A binder to this site had to cover a nonpolar patch on a pair of helical segments while also accommodating the charged side chains and exposed backbone around it, including an acidic loop. Burying hydrocarbon is generally favorable, but a polar group stripped of water needs a new partner. The target was the sugar-specific transcriptional regulator TrmB from Haloferacales, or possibly one domain of it.

Target sequence: MVTTHADAANTPDAAAAEVDAETPMTQLPDGVSSPRAKLVYLYLATHGAVCEDALCDGLSMKRISLYSILKTLREAGHVEKLDGRYALV

The starting design was an 89-residue minibinder: SNSNKSPKEVADDFKKRTVNRIFKILGVKPDDYGSLDDEMRESIAKVIISRLKLVKDKMSKKAKKAVVDAVANVLGDKEAKKELEKVVN

Predicted starting complex, target first:
């Protein structure tokens, strides 16, 4: 039935999922001040809970820089570490 | 984004909603991108690429090409263009 493809493509604005990838970047919380910290925050907002190796590889950041940033974000209350993974609070 | 936008409109929307917004969030003017250190430029590009991966399947082949061209022009980097092309293929 050709009608099914055309109807699905044209009908559901809700199914368009426009809110998915671009909505979470509208604001960052106070206390995320450096550009590198903002990038870590945005990466976590995009990918959810990820381990340190995924952050290093996904952002091409040195581990030492990433540790300092994650420490700052955790101290600010924006990031938590659970079971070796980092996620936004 | 949706099926009734031209490839140029899709590219302009992605540039405005994702690329320009990331620069605004980071406090980095697009003209200053080239003066950032290599790690920062690569991290920014990777965040942009990760966002493109989330929405690319809603784009026509022509829209994907228009988005890649628009983003690559902002980043001014042949290596980034190659990565962007791989993402949408």
């Amino acid at each position: 039935m050709v009608t099914t493809h055309a109807d699905a493509a044209n009908t559901p604005d809700a199914a368009a999922a426009e809110v998915d990838a671009e909505t979470p970047m509208t604001q960052l919380p106070d206390g995320v001040s450096s550009p590198r910290a903002k990038l870590v925050y945005l990466y976590l907002a995009t990918h959810g809970a990820v381990c340190e190796d995924a952050l290093c590889d996904g952002l091409s950041m040195k581990r030492i820089s990433l540790y300092s940033i994650l420490k700052t974000l955790r101290e600010a209350g924006h990031v938590e570490k659970l079971d070796g993974r980092y996620a936004l609070v | 984004s949706n099926s009734n936008k031209s490839p140029k409109e899709v590219a302009d929307d992605f540039k405005k909603r994702t690329v320009n917004r990331i620069f605004k969030i980071l406090g980095v003017k697009p003209d200053d991108y080239g003066s950032l250190d290599d790690e920062m430029r690569e991290s920014i590009a990777k965040v942009i690429i990760s966002r493109l991966k989330l929405v690319k399947d809603k784009m026509s082949k022509k829209a994907k090409k228009a988005v890649v061209d628009a983003v690559a022009n902002v980043l001014g980097d042949k290596e980034a263009k190659k990565e962007l092309e791989k993402v949408v293929n």

All structures and changes in binding came from prediction, not from measurement.

At the start, binder helix 1 laid R21, I22, I25 and L26 across target M25, L28, P35, K38, L39 and L42. From binder helix 3, M40, I44 and V47 gathered around target L39, E39 formed a salt bridge with target R36, and R51 hydrogen-bonded to target T46. A script made each design by editing the parent, meaning the best design so far. Edits always refer to binder residues.

## Design 1: T18W and L26D

With T18W and L26D, the design underperformed the parent in silico by a wide margin. In helix 1, T18 had only grazed target M25, whereas L26 had rested on target P35, K38 and L39. The variant could not be placed reliably. A carboxylate among those hydrocarbon surfaces was a plausible cost, although the bulky tryptophan may have contributed.

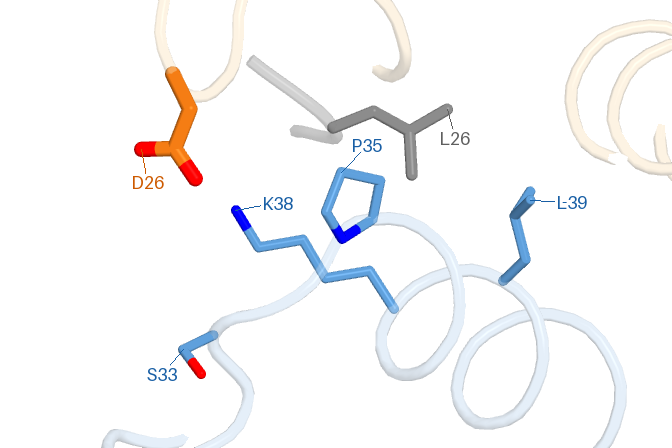
L26D near target S33, P35, K38 and L39, with the variant laid onto the parent's pose, the old side chain gray, the new one orange and target residues blue. Here and below, any dashes link polar atoms that lie close in one sampled model; some don't hold up in repeat predictions, and the text doesn't count them.

## Design 2: R17Q

R17Q roughly matched the parent in silico and was not kept. The helix 1 arginine had brushed target E22 and M25; in a shifted pose, the glutamine brushed target E18. The positive charge apparently contributed little here, despite the acidic loop nearby.

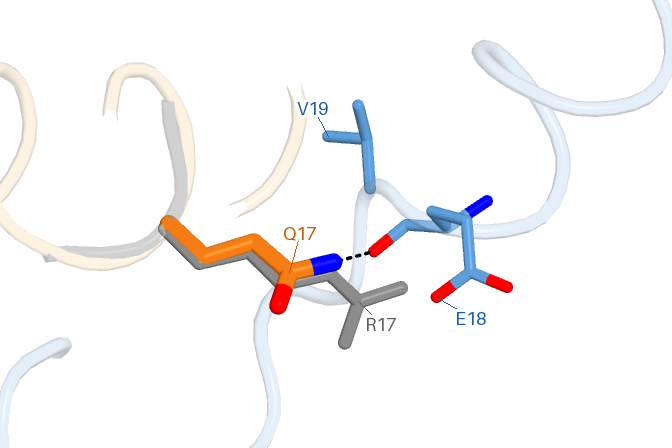
R17Q near target E18 and V19, with the old binder laid onto the new pose.

## Design 3: E42T and E85L

Together, E42T and E85L outperformed the parent in silico, and both were carried forward. On helix 3, T42 still lay against target S60 but lacked the glutamate's hydrogen bond to it. Position 85, on helix 5, had no steady target contact before or after. Elsewhere, binder R17 gained packing against target D20, and binder R21 against target T26. Removing two negative charges may have suited an acidic target, but neither edit was tested alone.

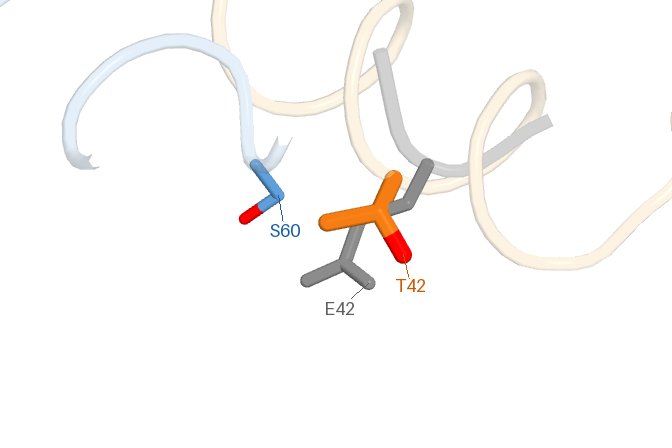
E42T beside target S60.

## Design 4: R21H and L26W

The design carrying R21H and L26W greatly underperformed in silico. R21 had lain against target M25 and T26, and L26 against target P35, K38 and L39. Histidine may have been too short or tryptophan too large; without a trustworthy pose for the variant, contacts could not settle the question.

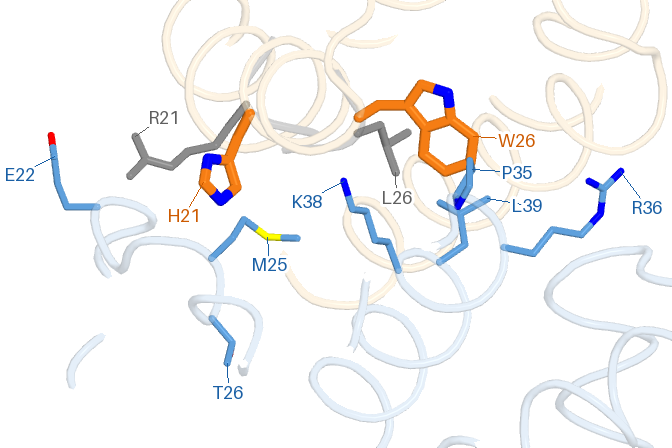
R21H and L26W with target M25, T26, P35, K38 and L39.

## Design 5: R21I and I25T

Combining R21I with I25T gave a design that underperformed the parent in silico. I21 kept contact with target M25 but not T26. Binder I25 had covered target M25, L28 and L42; threonine retained only L28 from that packing, though it kept the backbone hydrogen bond to target K38 and added a bond to the backbone of target M25. The new bond apparently did not repay the lost nonpolar contact.

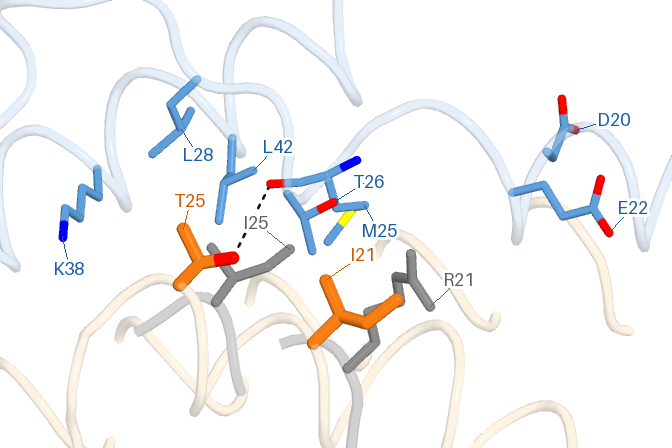
R21I and I25T among target M25, T26, L28, K38 and L42.

## Design 6: R17N

R17N performed about as well as the parent in silico and was not adopted. Arginine had leaned on target D20, which the shorter asparagine scarcely reached. As with glutamine, giving up this charge seemed to cost little.

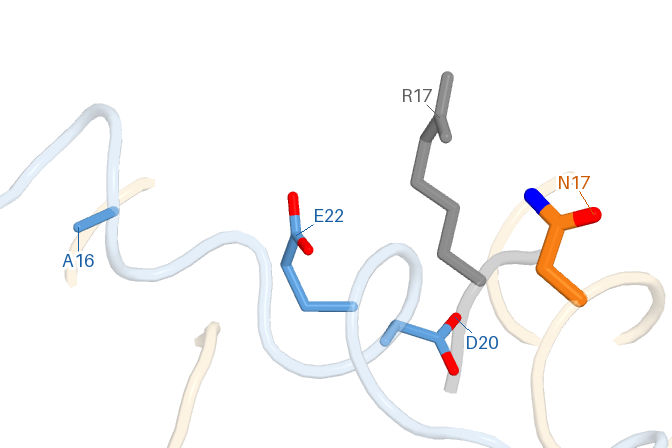
R17N near target A16, D20 and E22.

## Design 7: R21M

The single edit R21M outperformed the parent in silico and was retained. Arginine had contacted target M25 and T26, whereas methionine settled among target P24, M25 and L42. The pose shifted: binder R17 left target D20 to pack against E22 and bond to its backbone, while binder E39 and T42 lost contacts with target K62 and S60, respectively. A flexible, uncharged chain probably suited this nonpolar cluster better than a charged one.

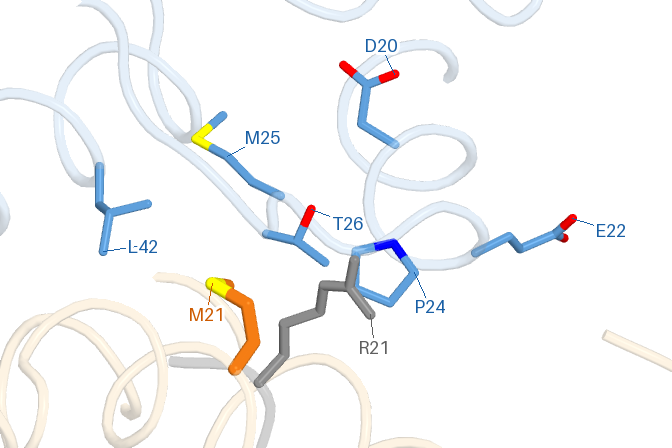
R21M with target E22, P24, M25, T26 and L42.

## Design 8: R51V

R51V underperformed the new parent badly in silico. On helix 3, arginine had both packed against target T46 and hydrogen-bonded to it; valine merely skimmed target M25 and T46. Binder R17 also lost target E22, and binder M21 lost target M25. A short side chain with no hydrogen-bond donor seemed to unsettle helix 1 as well as its own site.

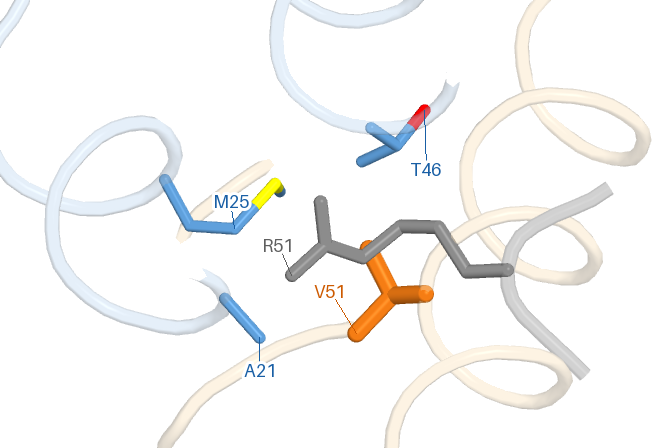
R51V near target A21, M25 and T46.

## Design 9: S1E and M21K

With S1E and M21K, the design underperformed in silico. The terminal residue lost its faint contact with target E22. K21 lay against target M25 and T26, as arginine once had, giving up methionine's contacts with target P24 and L42. Some earlier contacts returned elsewhere, but restoring a charge at position 21 probably hurt, with the share due to S1E unknown.

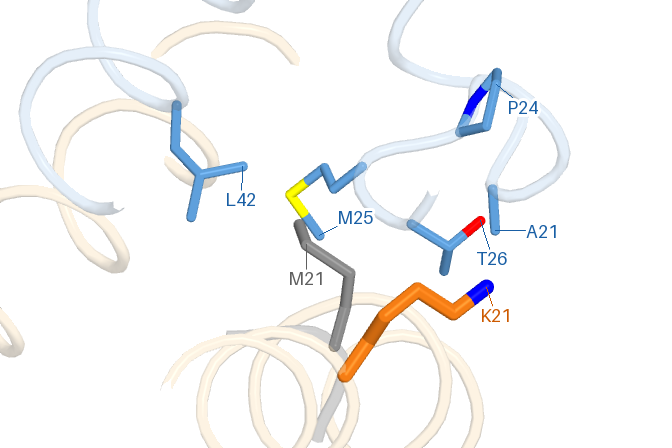
M21K with target P24, M25, T26 and L42.

## Design 10: R51K

R51K underperformed the parent in silico. Lysine preserved the charge and the hydrogen bond to target T46 but not the packing against it, and binder M21 lost target L42. Charge alone therefore seemed insufficient; arginine's broad, flat guanidinium group probably mattered too.

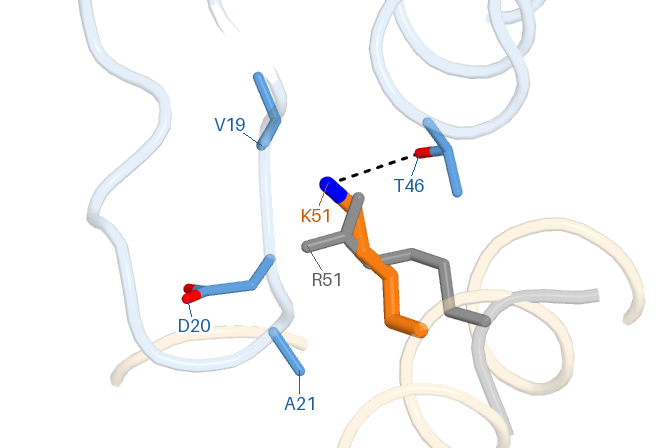
R51K near target V19, D20, A21 and T46.

## Design 11: R51S

In silico, R51S underperformed by a large margin. No dependable pose emerged to compare with arginine's contacts at target T46. Serine can form hydrogen bonds, but it was presumably too short to span the same distance.

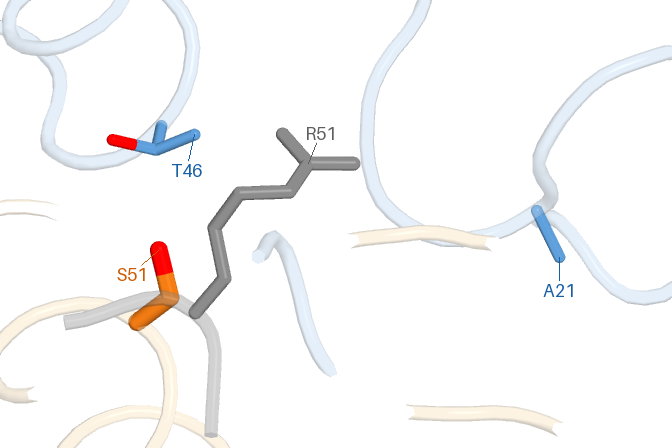
R51S with target A21 and T46.

## Design 12: N2Y and R17N

The pairing of N2Y and R17N outperformed the parent in silico, and both edits passed to later designs. N2, in the binder's terminal loop, had lacked a steady partner, while tyrosine lay against target E22. N17 kept arginine's packing on target E22 and its bond to that backbone, and added target P24, although binder I44 lost target L39. R17N had been neutral in an earlier parent, so the gain could have come from the tyrosine, from asparagine in the shifted pose, or from both.

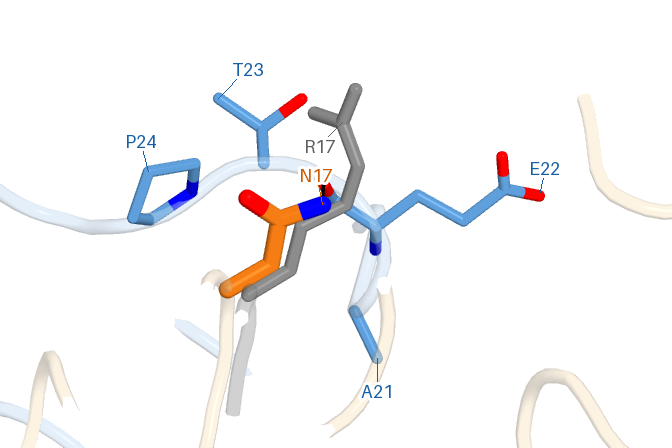
R17N beside target A21, E22, T23 and P24.

## Design 13: S1A and M21F

S1A with M21F strongly underperformed the new parent in silico. A1 made no lasting contact, and phenylalanine kept target M25 while losing P24 and L42. Binder Y2 and N17 also lost contacts with the target loop. The edits were not separated, but a rigid ring may have fitted poorly where methionine could bend.

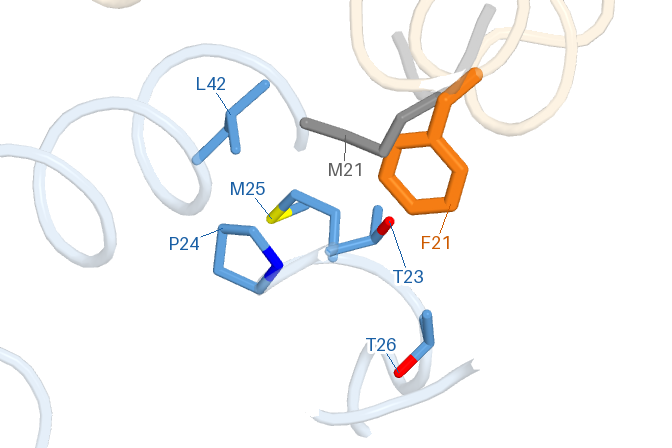
M21F among target T23, P24, M25, T26 and L42.

## Design 14: S1D and L26D

The design bearing S1D and L26D underperformed severely in silico. D1 had no steady partner. D26 remained against target P35 and L39 but lost K38, and binder N17 and L54 lost contacts with the acidic loop. This echoed the first design and suggested a penalty for burying charge at position 26, though L26D was again accompanied by another edit.

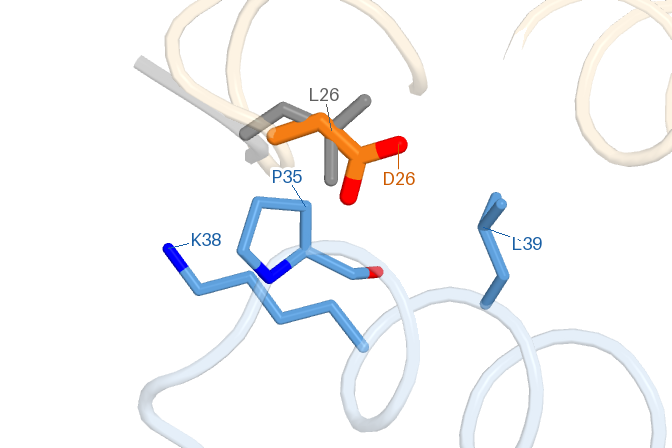
L26D against target P35, K38 and L39.

## Design 15: S1H and R51M

S1H and R51M together underperformed by a wide margin in silico. In this parent, R51 packed against target A21 and T46 and hydrogen-bonded to T46 and to the backbone of target A21 and T23. Methionine only grazed T46, and H1 found no stable contact. The pose moved, and binder Y2 and N17 let go of target E22. Methionine offered length without donors, which probably left the loop untethered.

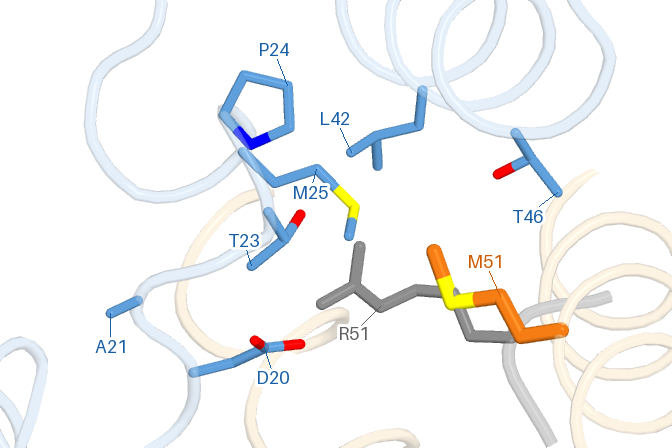
R51M with target A21, T23, M25 and T46.

## Design 16: I22K and V47S

Introducing I22K and V47S made the design greatly underperform in silico. I22 and V47 had converged on target L42 from binder helices 1 and 3. In the altered pose, K22 had no steady contact and S47 only brushed target L39, G58 and L59. Both edits replaced hydrocarbon with a polar group, so either could have spoiled the cover over L42.

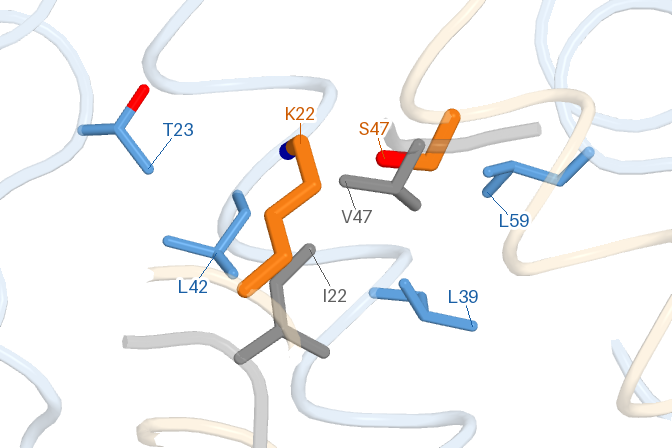
I22K and V47S near target T23, L39, L42 and L59.

## Design 17: M40R and K58Y

The combination of M40R and K58Y underperformed heavily in silico. On helix 3, M40 had nestled against target P35, R36 and L39, and K58 had formed a salt bridge with target E22. The variant's placement was uncertain. Repulsion from target R36 and loss of the salt bridge were both reasonable explanations.

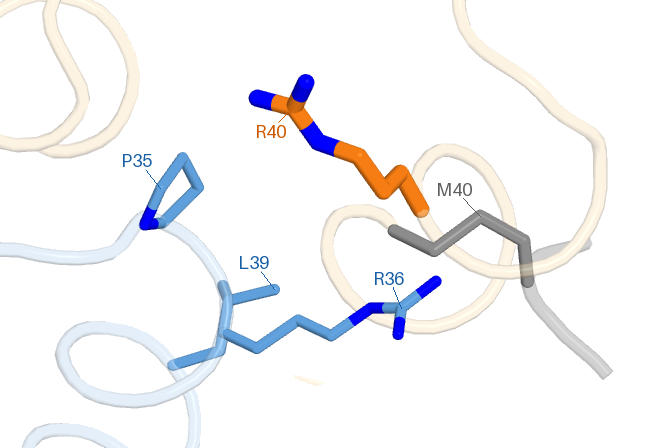
M40R with target P35, R36 and L39.

## Design 18: L54E

L54E alone greatly underperformed the parent in silico. The helix 3 leucine had packed against target A21 and H47, whereas glutamate made only glancing contact with target T46. The binder shifted, forming new loop contacts through D13 and N17 but losing those of Y2 with target E22 and of N17 and M21 with target P24. A negative charge was probably a poor substitute for hydrocarbon beside this acidic loop.

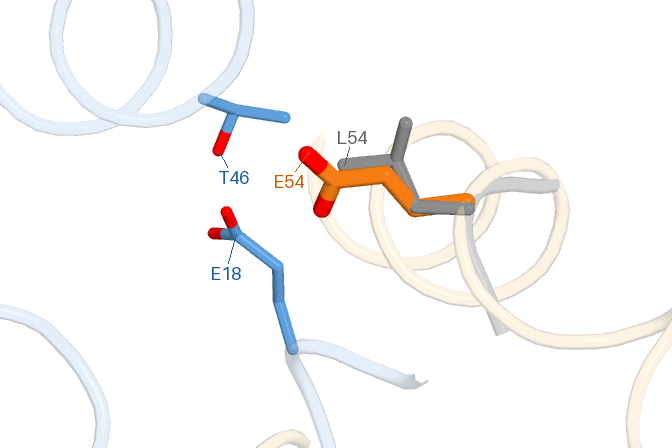
L54E near target E18 and T46, with the old binder laid onto the new pose.

## Design 19: T42N and R51L

With T42N and R51L, the design underperformed sharply in silico. Position 42 stayed in marginal contact with target S60. Leucine packed against target M25 and T46 but made none of arginine's hydrogen bonds, and as the pose moved, binder Y2 and N17 lost loop contacts. Given the single edits at position 51, R51L was the likelier cause.

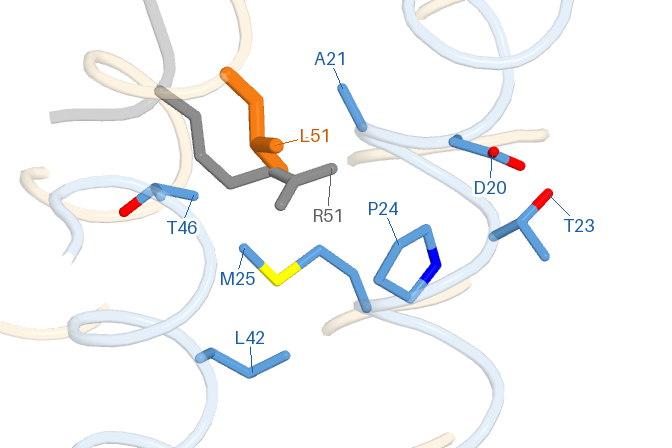
R51L with target A21, T23, M25 and T46.

## What the target wanted

The best design was design 12, which carried N2Y, R17N, R21M, E42T and E85L. It far outperformed the starting design in silico, and its interface was predicted with confidence.

Final sequence: SYSNKSPKEVADDFKKNTVNMIFKILGVKPDDYGSLDDEMRTSIAKVIISRLKLVKDKMSKKAKKAVVDAVANVLGDKEAKKELLKVVN

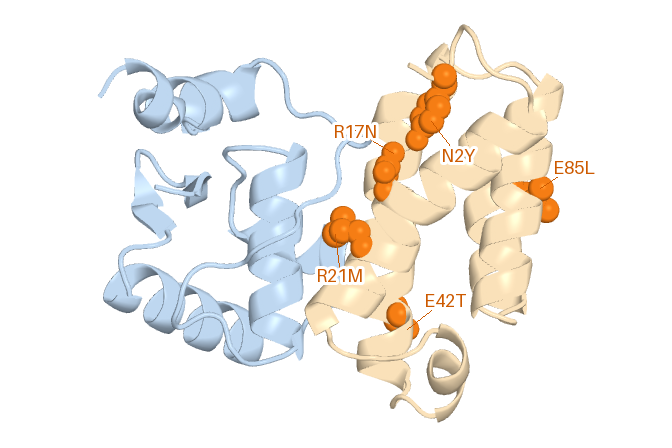
The final complex, with the target pale blue, the binder pale orange and side chains that differ from the start as orange spheres.

The predictions favored a nonpolar center: binder M21 against target P24, M25 and L42, binder I22 and V47 over target L42, binder I25 on target M25 and L28, and binder L26 and M40 on target P35 and L39. At position 21, flexible, uncharged methionine did best among the residues tried. Designs that put charged, polar or large aromatic side chains into this center fared worse, although all carried paired edits.

Around that center, the predictions favored arginine at binder position 51, linking target T46 to the backbone of target A21 and T23, with leucine nearby at binder position 54. Every replacement of R51 fell short, lysine least so. In the final model, binder Y2, N17 and K58 engaged target E22, while binder E39 paired with target R36, though their separate contributions were not established. Position 17 tolerated neutral amides. The changes to avoid, by these predictions, were removing the guanidinium at 51, placing an acid at 54, and introducing charge into the nonpolar center.